Editing a nanobody against a rhodanese-related sulfurtransferase

The target is a rhodanese-related sulfurtransferase from Pseudomonadota.

Target sequence: MDSISRLCAWFERKSVGQWHEDRGIKIDTIDNPGWSMKADLAGTGLQDKEFPEIRVERSQHDWFVARRNDQAFEAFGGPMNLNKMIECFLAWTE

Starting nanobody, numbered sequentially along the chain: EVQLVESGGGLVQPGGSLTLSCAASGFTFSEYIMAWYRQAPGKKRELVAGILTNGQTLYMDSVKGRFTISRDNAKNSVYLQMNSLRAEDTAVYYCATLDEENVYGLLRPEAADLWGQGTLVTVSS

This is the structural model for those sequences.
């Protein structure tokens, strides 16, 4: 199952309550060029789960970073790295 | 034969230091991410630190600032310098390999390609 399908499944499992109405996942393009991803953590059961910052820098366009703060998982990356950003989130939650 | 062999574990007092070593053989060491994991009795195996093929490192917050991972590709070895040891650091420590393309697999111990047999670290007065 590809990373998008697995992300969809994760979201479906979390949406049985009111989580999706007040919180969510946002994926956007950014100027570098690249991607950003934010997933709210409140109500997910992940609030207290440690995430080590992952920072990969291979070239100007092949990079990504994934981290969490108190409220959200956040990732940013170059144009070809959206899948790796999603995989960091899914690997952490599963 | 393809294998990882950990060493350097032992008994140490709180606040003490140990250096763990992991010697690799039978594969192209420089092409793999290396990582240290640990498992305390009755607990899940958890990531401690990782080091990418280009030398970039990452650490779990619980060990950041106290532990340092390093690698020596000429000696096919990865090291874990552990300082300011605490009782909660007591565990069997394992080294493992992952494919460079699967850095996110560091967060899932089942994604590791190869494991050593472990070395016991006991932190006790």
């Amino acid at each position: 199952m590809d990373s998008i399908s697995r992300l969809c499944a994760w979201f479906e499992r979390k949406s049985v309550g009111q989580w999706h109405e007040d919180r969510g996942i946002k994926i956007d393009t950014i100027d570098n060029p690249g991607w950003s991803m934010k997933a709210d953590l409140a109500g997910t059961g992940l609030q207290d789960k440690e995430f080590p910052e992952i920072r990969v820098e291979r070239s100007q366009h092949d990079w990504f970073v994934a981290r969490r703060n108190d409220q959200a998982f956040e990732a940013f990356g170059g144009p070809m790295n959206l899948n790796k950003m999603i995989e960091c989130f899914l690997a952490w939650t599963e | 034969e393809v294998q990882l062999v950990e060493s350097g574990g032992g008994l140490v007092q709180p606040g003490g230091s140990l250096t763990l070593s992991c010697a690799a053989s039978g594969f192209t060491f420089s092409e793999y991410i290396m990582a240290w994991y640990r498992q305390a009795p009755g607990k899940k195996r958890e990531l401690v630190a990782g080091i990418l093929t280009n030398g970039q490192t990452l650490y779990m917050d619980s060990v950041k600032g106290r532990f340092t991972i390093s690698r020596d590709n000429a000696k096919n070895s990865v090291y874990l310098q552990m300082n300011s040891l605490r009782a909660e650091d007591t565990a069997v420590y394992y080294c493992a390999t992952l494919d460079e393309e699967n850095v996110y697999g560091l967060l899932r111990p089942e994604a590791a390609d190869l494991w050593g047999q472990g070395t016991l670290v006991t932190v006790s007065s």

Every structure and outcome here is a computed prediction, and no binding has been measured.

Problem 1. The starting nanobody is the first baseline. What does L107T in its CDR3 do?

Solution. The edit is expected to help and enters the baseline. Leucine lies against target F51, P52, I54, A91 and W92, while threonine keeps only F51, P52 and W92. A smaller side chain may fit this hydrophobic patch more comfortably.

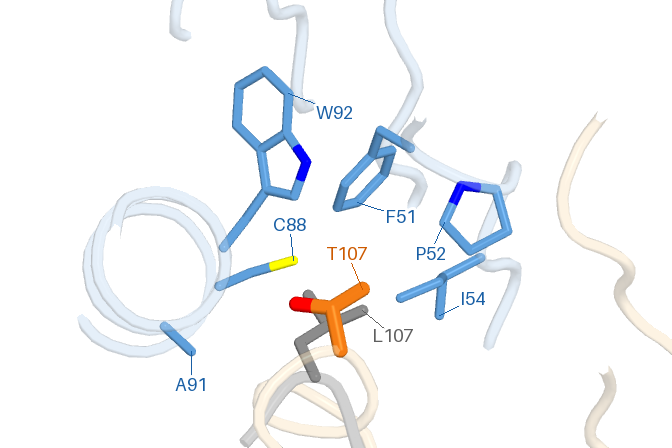
L107T beside target F51, P52 and W92, with the old side chain gray, the new one orange and target residues blue. Here and below, any dashes link polar atoms that lie close in one sampled model; the description keeps to bonds found in a majority of the models.

Problem 2. How does Y104D in CDR3 fare?

Solution. It is far inferior by the score. Tyrosine hydrogen-bonds to target R58 and rests on F64, K84 and C88. The aspartate variant cannot be placed reliably, perhaps because a short, charged group cannot replace the ring's packing.

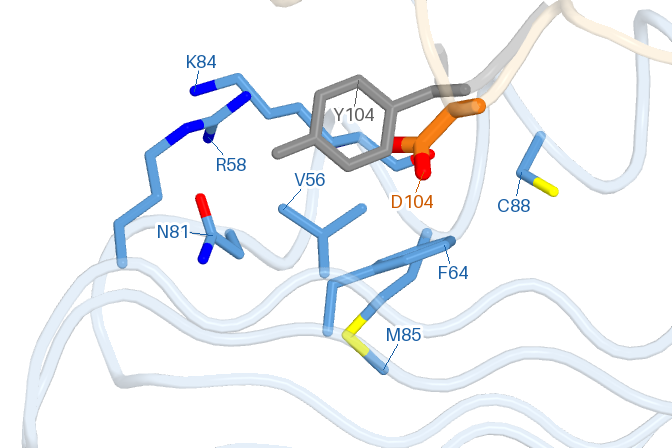
Y104D, overlaid on the baseline pose, near target R58, F64, K84 and C88.

Problem 3. What follows from pairing V103M with Y104E in CDR3?

Solution. The pair is expected to hurt greatly. Methionine touches target V56, as valine does. Glutamate forms a salt bridge to target K84 but gives up the ring and the hydrogen bond to R58. That trade may be costly, though this step does not separate the edits.

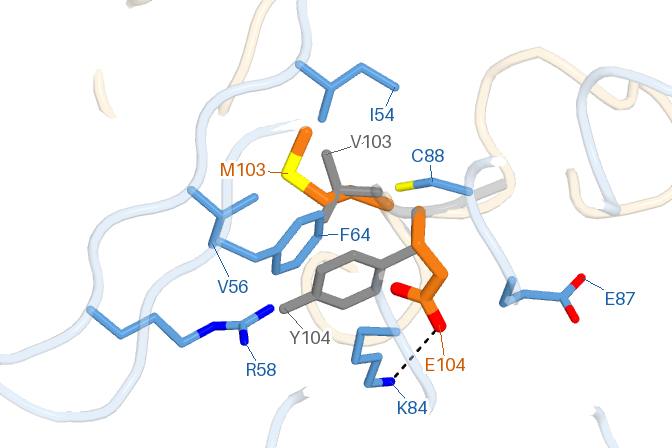
V103M and Y104E among target V56, R58, F64 and K84.

Problem 4. How do the CDR3 edits E101D and L106I compare with the baseline?

Solution. Together they are superior by the score, and both carry forward. Glutamate grazes target R58, while the shorter aspartate grazes R58 and K84. Isoleucine brushes target I54, where leucine has no lasting contact. Such faint contacts do not explain the gain.

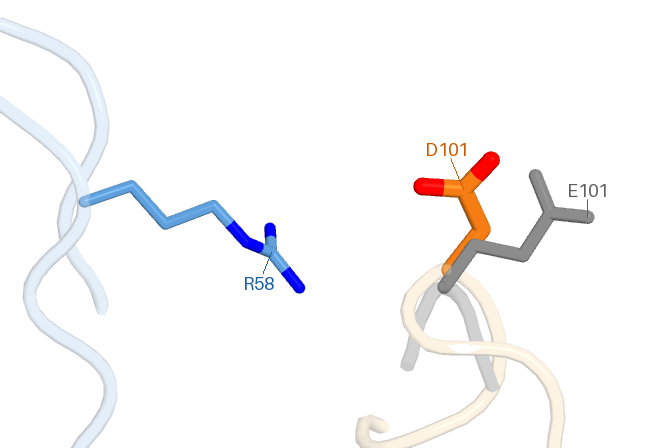
E101D next to target R58.

Problem 5. What happens with T107Y in CDR3?

Solution. By the score, tyrosine is far inferior. Threonine nestles against target F51, P52 and W92, whereas the variant has no dependable placement. The large ring probably needs more room than this patch offers.

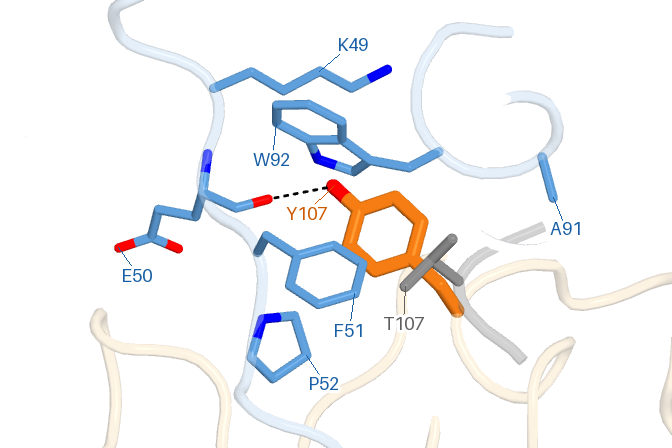
T107Y near target F51, P52 and W92.

Problem 6. What is the effect of I106L in CDR3?

Solution. This reversal is expected to hurt, so isoleucine stays. Leucine loses the light touch on target I54. The step shows that position 106 matters in itself, possibly because isoleucine's branching near the backbone helps shape the loop.

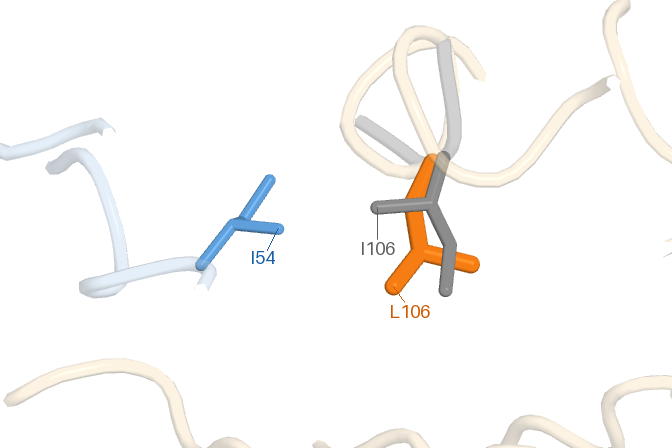
I106L beside target I54.

Problem 7. How does G105L in CDR3 turn out?

Solution. Leucine is superior by the score and joins the baseline. Glycine only skims target A91, while leucine leans on E87, plausibly covering more of the helix. Binder D101 also gains a salt bridge to target R58, although some contacts disappear, including binder Y104's hydrogen bond to that arginine.

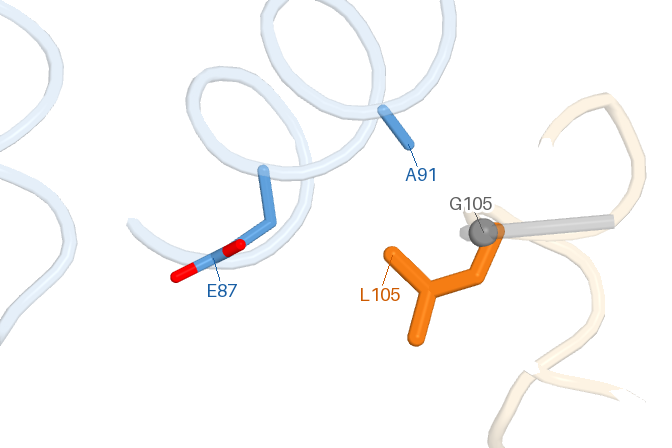
G105L alongside target E87 and A91.

Problem 8. What comes of D101Q with T107F in CDR3?

Solution. The combination is far inferior by the score. Neutral glutamine still touches target R58 but loses the salt bridge. Phenylalanine keeps threonine's partners and adds target I54 and A91. Lost charge pairing, crowding or both could be responsible.

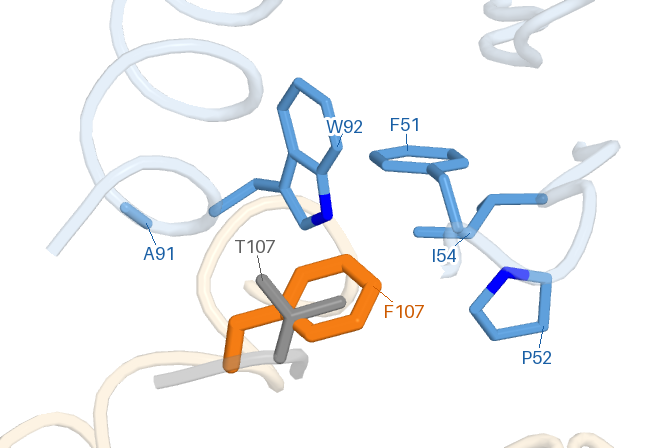
T107F among target F51, P52, I54, A91 and W92.

Problem 9. How does CDR3 respond to Y104R with L105G?

Solution. These edits are expected to hurt badly. Arginine forms a salt bridge to target E87 but lacks tyrosine's contact with F64. Glycine gives up leucine's packing on target E87 and scarcely reaches A91. Reduced nonpolar contact at either position may contribute.

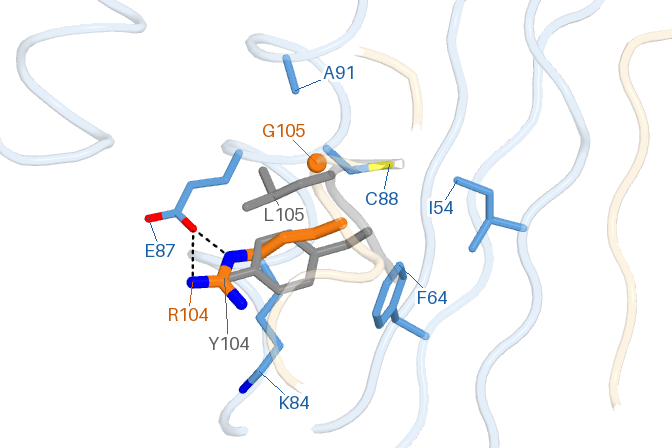
Y104R and L105G near target F64, E87 and A91.

Problem 10. What about Y104F with T107L, both in CDR3?

Solution. This variant is far inferior by the score. Each new side chain keeps its predecessor's partners, so those contacts do not explain the drop. Elsewhere, binder L58 leaves target P52, and binder S62 loses a hydrogen bond to target E50, which may reflect a shifted fit.

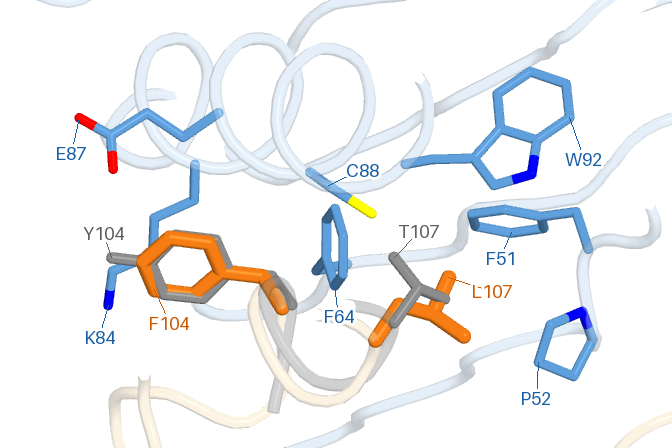
Y104F and T107L with target F51, P52, F64, C88 and W92.

Problem 11. What does the CDR3 edit Y104R do alone?

Solution. It is expected to hurt, though less than when paired with L105G. Arginine retains target F64, K84, E87 and C88 and adds a salt bridge to E87, while binder L105 loses its contact there. The charge pair apparently cannot make up for the ring.

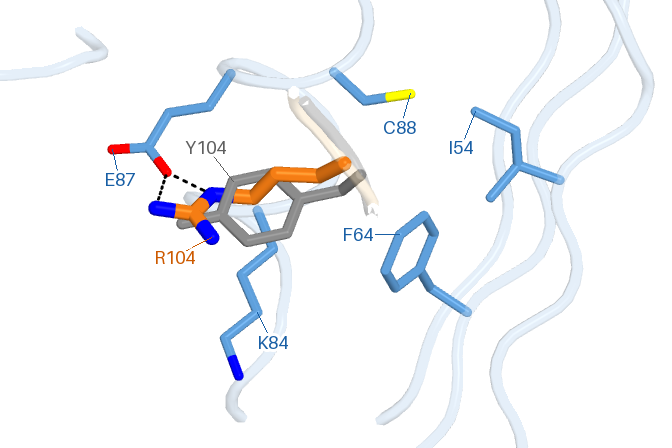
Y104R among target F64, K84, E87 and C88.

Problem 12. Where does L105F in CDR3 stand against the baseline?

Solution. It is far inferior by the score. Phenylalanine keeps target E87 and adds A91, but binder D101 loses its salt bridge to target R58. The rigid ring may displace the loop in a way that leucine does not.

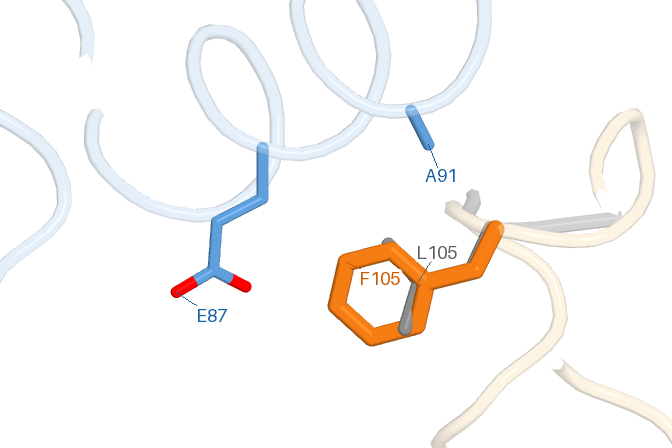
L105F beside target E87 and A91.

Problem 13. What is the result of Y59R in CDR2?

Solution. The score is essentially unchanged, and the baseline stays. Both side chains merely brush target P52, which suggests that this position contributes little to the interface.

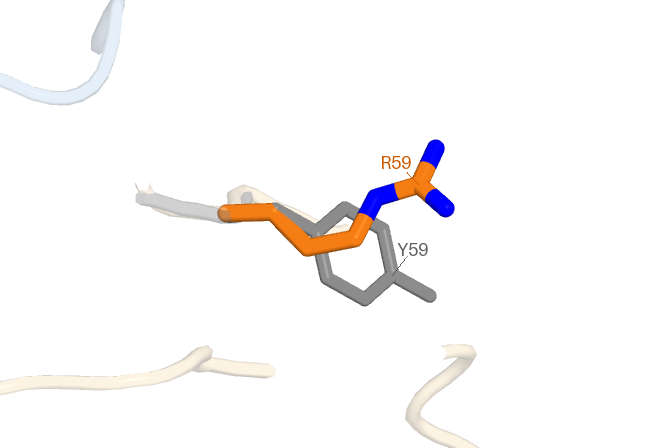
Y59R, with no target residue near enough to draw.

Problem 14. How does R108K in CDR3 compare?

Solution. It is about level by the score and is not kept. Lysine preserves the contact with target A91 and the salt bridge to E94. It also avoids arginine's closeness to the positive target R6, without evident benefit.

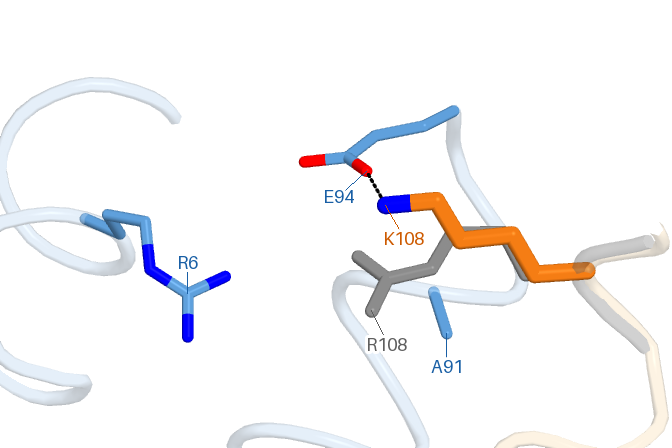
R108K near target R6, A91 and E94.

Problem 15. And what of R108Y at the same position?

Solution. It is expected neither to help nor to hurt, so arginine remains. Tyrosine lies against target A91 and E94 without a salt bridge, suggesting that this charge pair is dispensable.

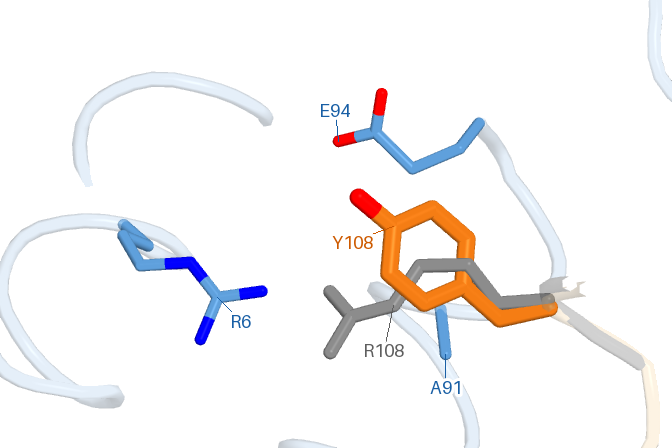
R108Y alongside target R6, A91 and E94.

Problem 16. How does Y104D in CDR3 fare on the current baseline?

Solution. Again it is expected to hurt greatly. Aspartate gains a salt bridge to target K84, but loses tyrosine's contact with F64 and brings a negative charge near E87. Lost packing and repulsion probably outweigh the attraction.

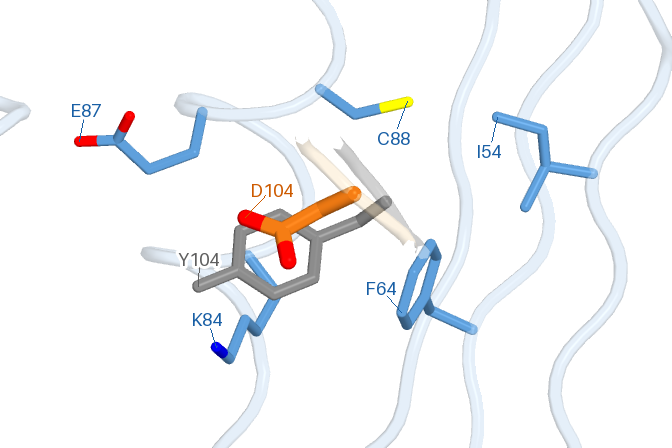
Y104D among target F64, K84, E87 and C88.

Problem 17. What does T107L in CDR3 do by itself?

Solution. Leucine is far inferior by the score, enough to account plausibly for step 10. Both residues touch target F51, P52 and W92, so the partners alone offer no explanation. Threonine's compact shape or its hydroxyl may be what suits the site.

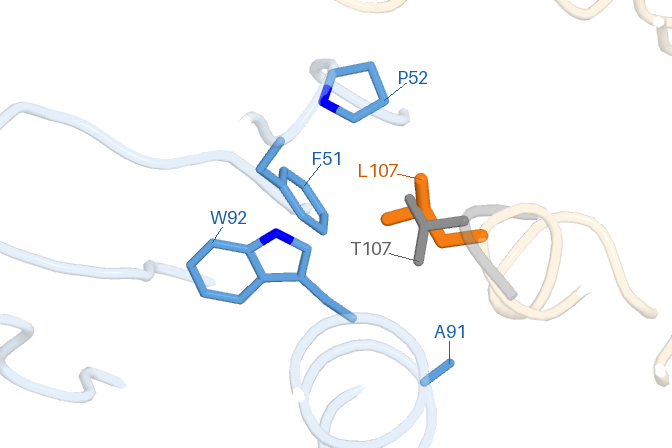
T107L beside target F51, P52 and W92.

Problem 18. What happens when L58D in CDR2 accompanies Y104K in CDR3?

Solution. The pair is expected to hurt severely. In the baseline, leucine meets target P52 and tyrosine covers target F64, K84, E87 and C88. The variant finds no reliable binding position. Putting charges at these packing sites is a likely cause, but neither edit can be singled out.

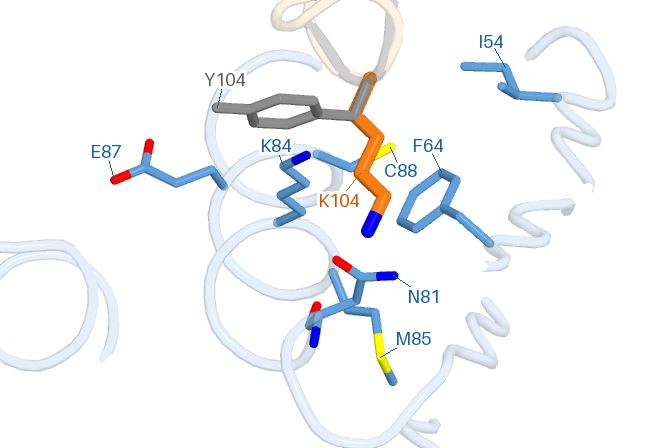
Y104K, overlaid on the baseline pose, near target F64, K84, E87 and C88.

Problem 19. What results from Y59M in CDR2 with Y104F in CDR3?

Solution. The variant is comparable by the score, and the baseline stands. Methionine grazes target P52 as tyrosine does, and phenylalanine keeps target F64, K84, E87 and C88. At binder position 104, the ring seems to matter more than the hydroxyl.

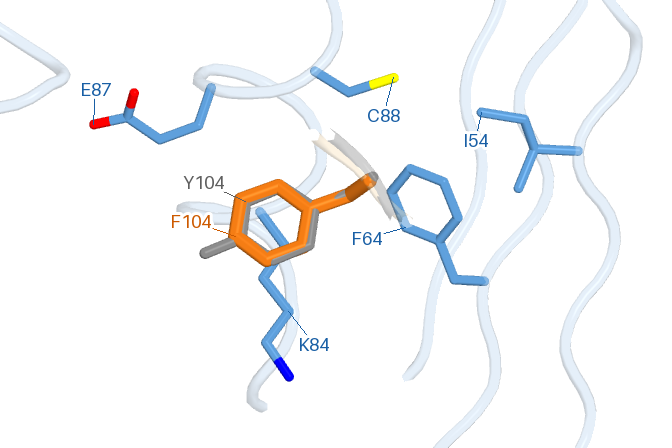
Y104F among target F64, K84, E87 and C88.

The best design overall is the baseline from step 7, carrying E101D, G105L, L106I and L107T. It is far superior to the start by the score, and its interface is predicted with confidence.

Final sequence: EVQLVESGGGLVQPGGSLTLSCAASGFTFSEYIMAWYRQAPGKKRELVAGILTNGQTLYMDSVKGRFTISRDNAKNSVYLQMNSLRAEDTAVYYCATLDEDNVYLITRPEAADLWGQGTLVTVSS

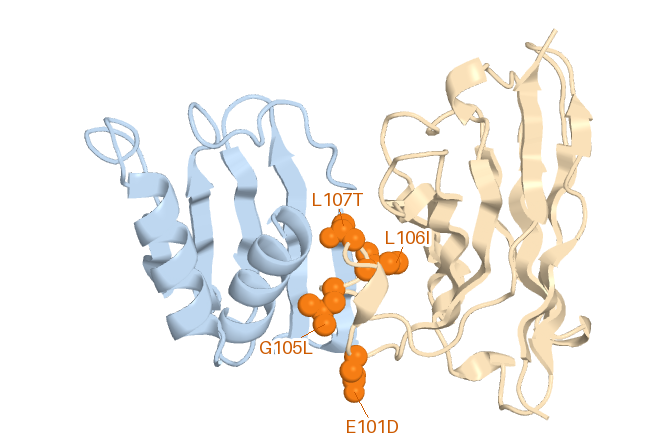
The whole final complex, with the target pale blue, the binder pale orange and the side chains that differ from the start as orange spheres.

Against this target, the predictions favor an interface carried by CDR3. Binder position 104 does best with an aromatic ring against target F64, K84, E87 and C88, and position 107 with a compact threonine against target F51, P52 and W92. Between them, the binder benefits from a medium-sized leucine at 105, lying on target E87, and from isoleucine at 106. Binder D101 pairs with target R58, although its own contribution is not isolated.

Outside that loop, binder L58 and framework residues M60, D61 and S62 meet the target around E50 and P52, but their preferences are largely untested. Binder positions 59 and 108 tolerate the replacements tried. The predictions argue against a charge at binder position 104, glycine or phenylalanine at 105, and bulkier side chains at 107, even when the edit adds a salt bridge or touches more of the target.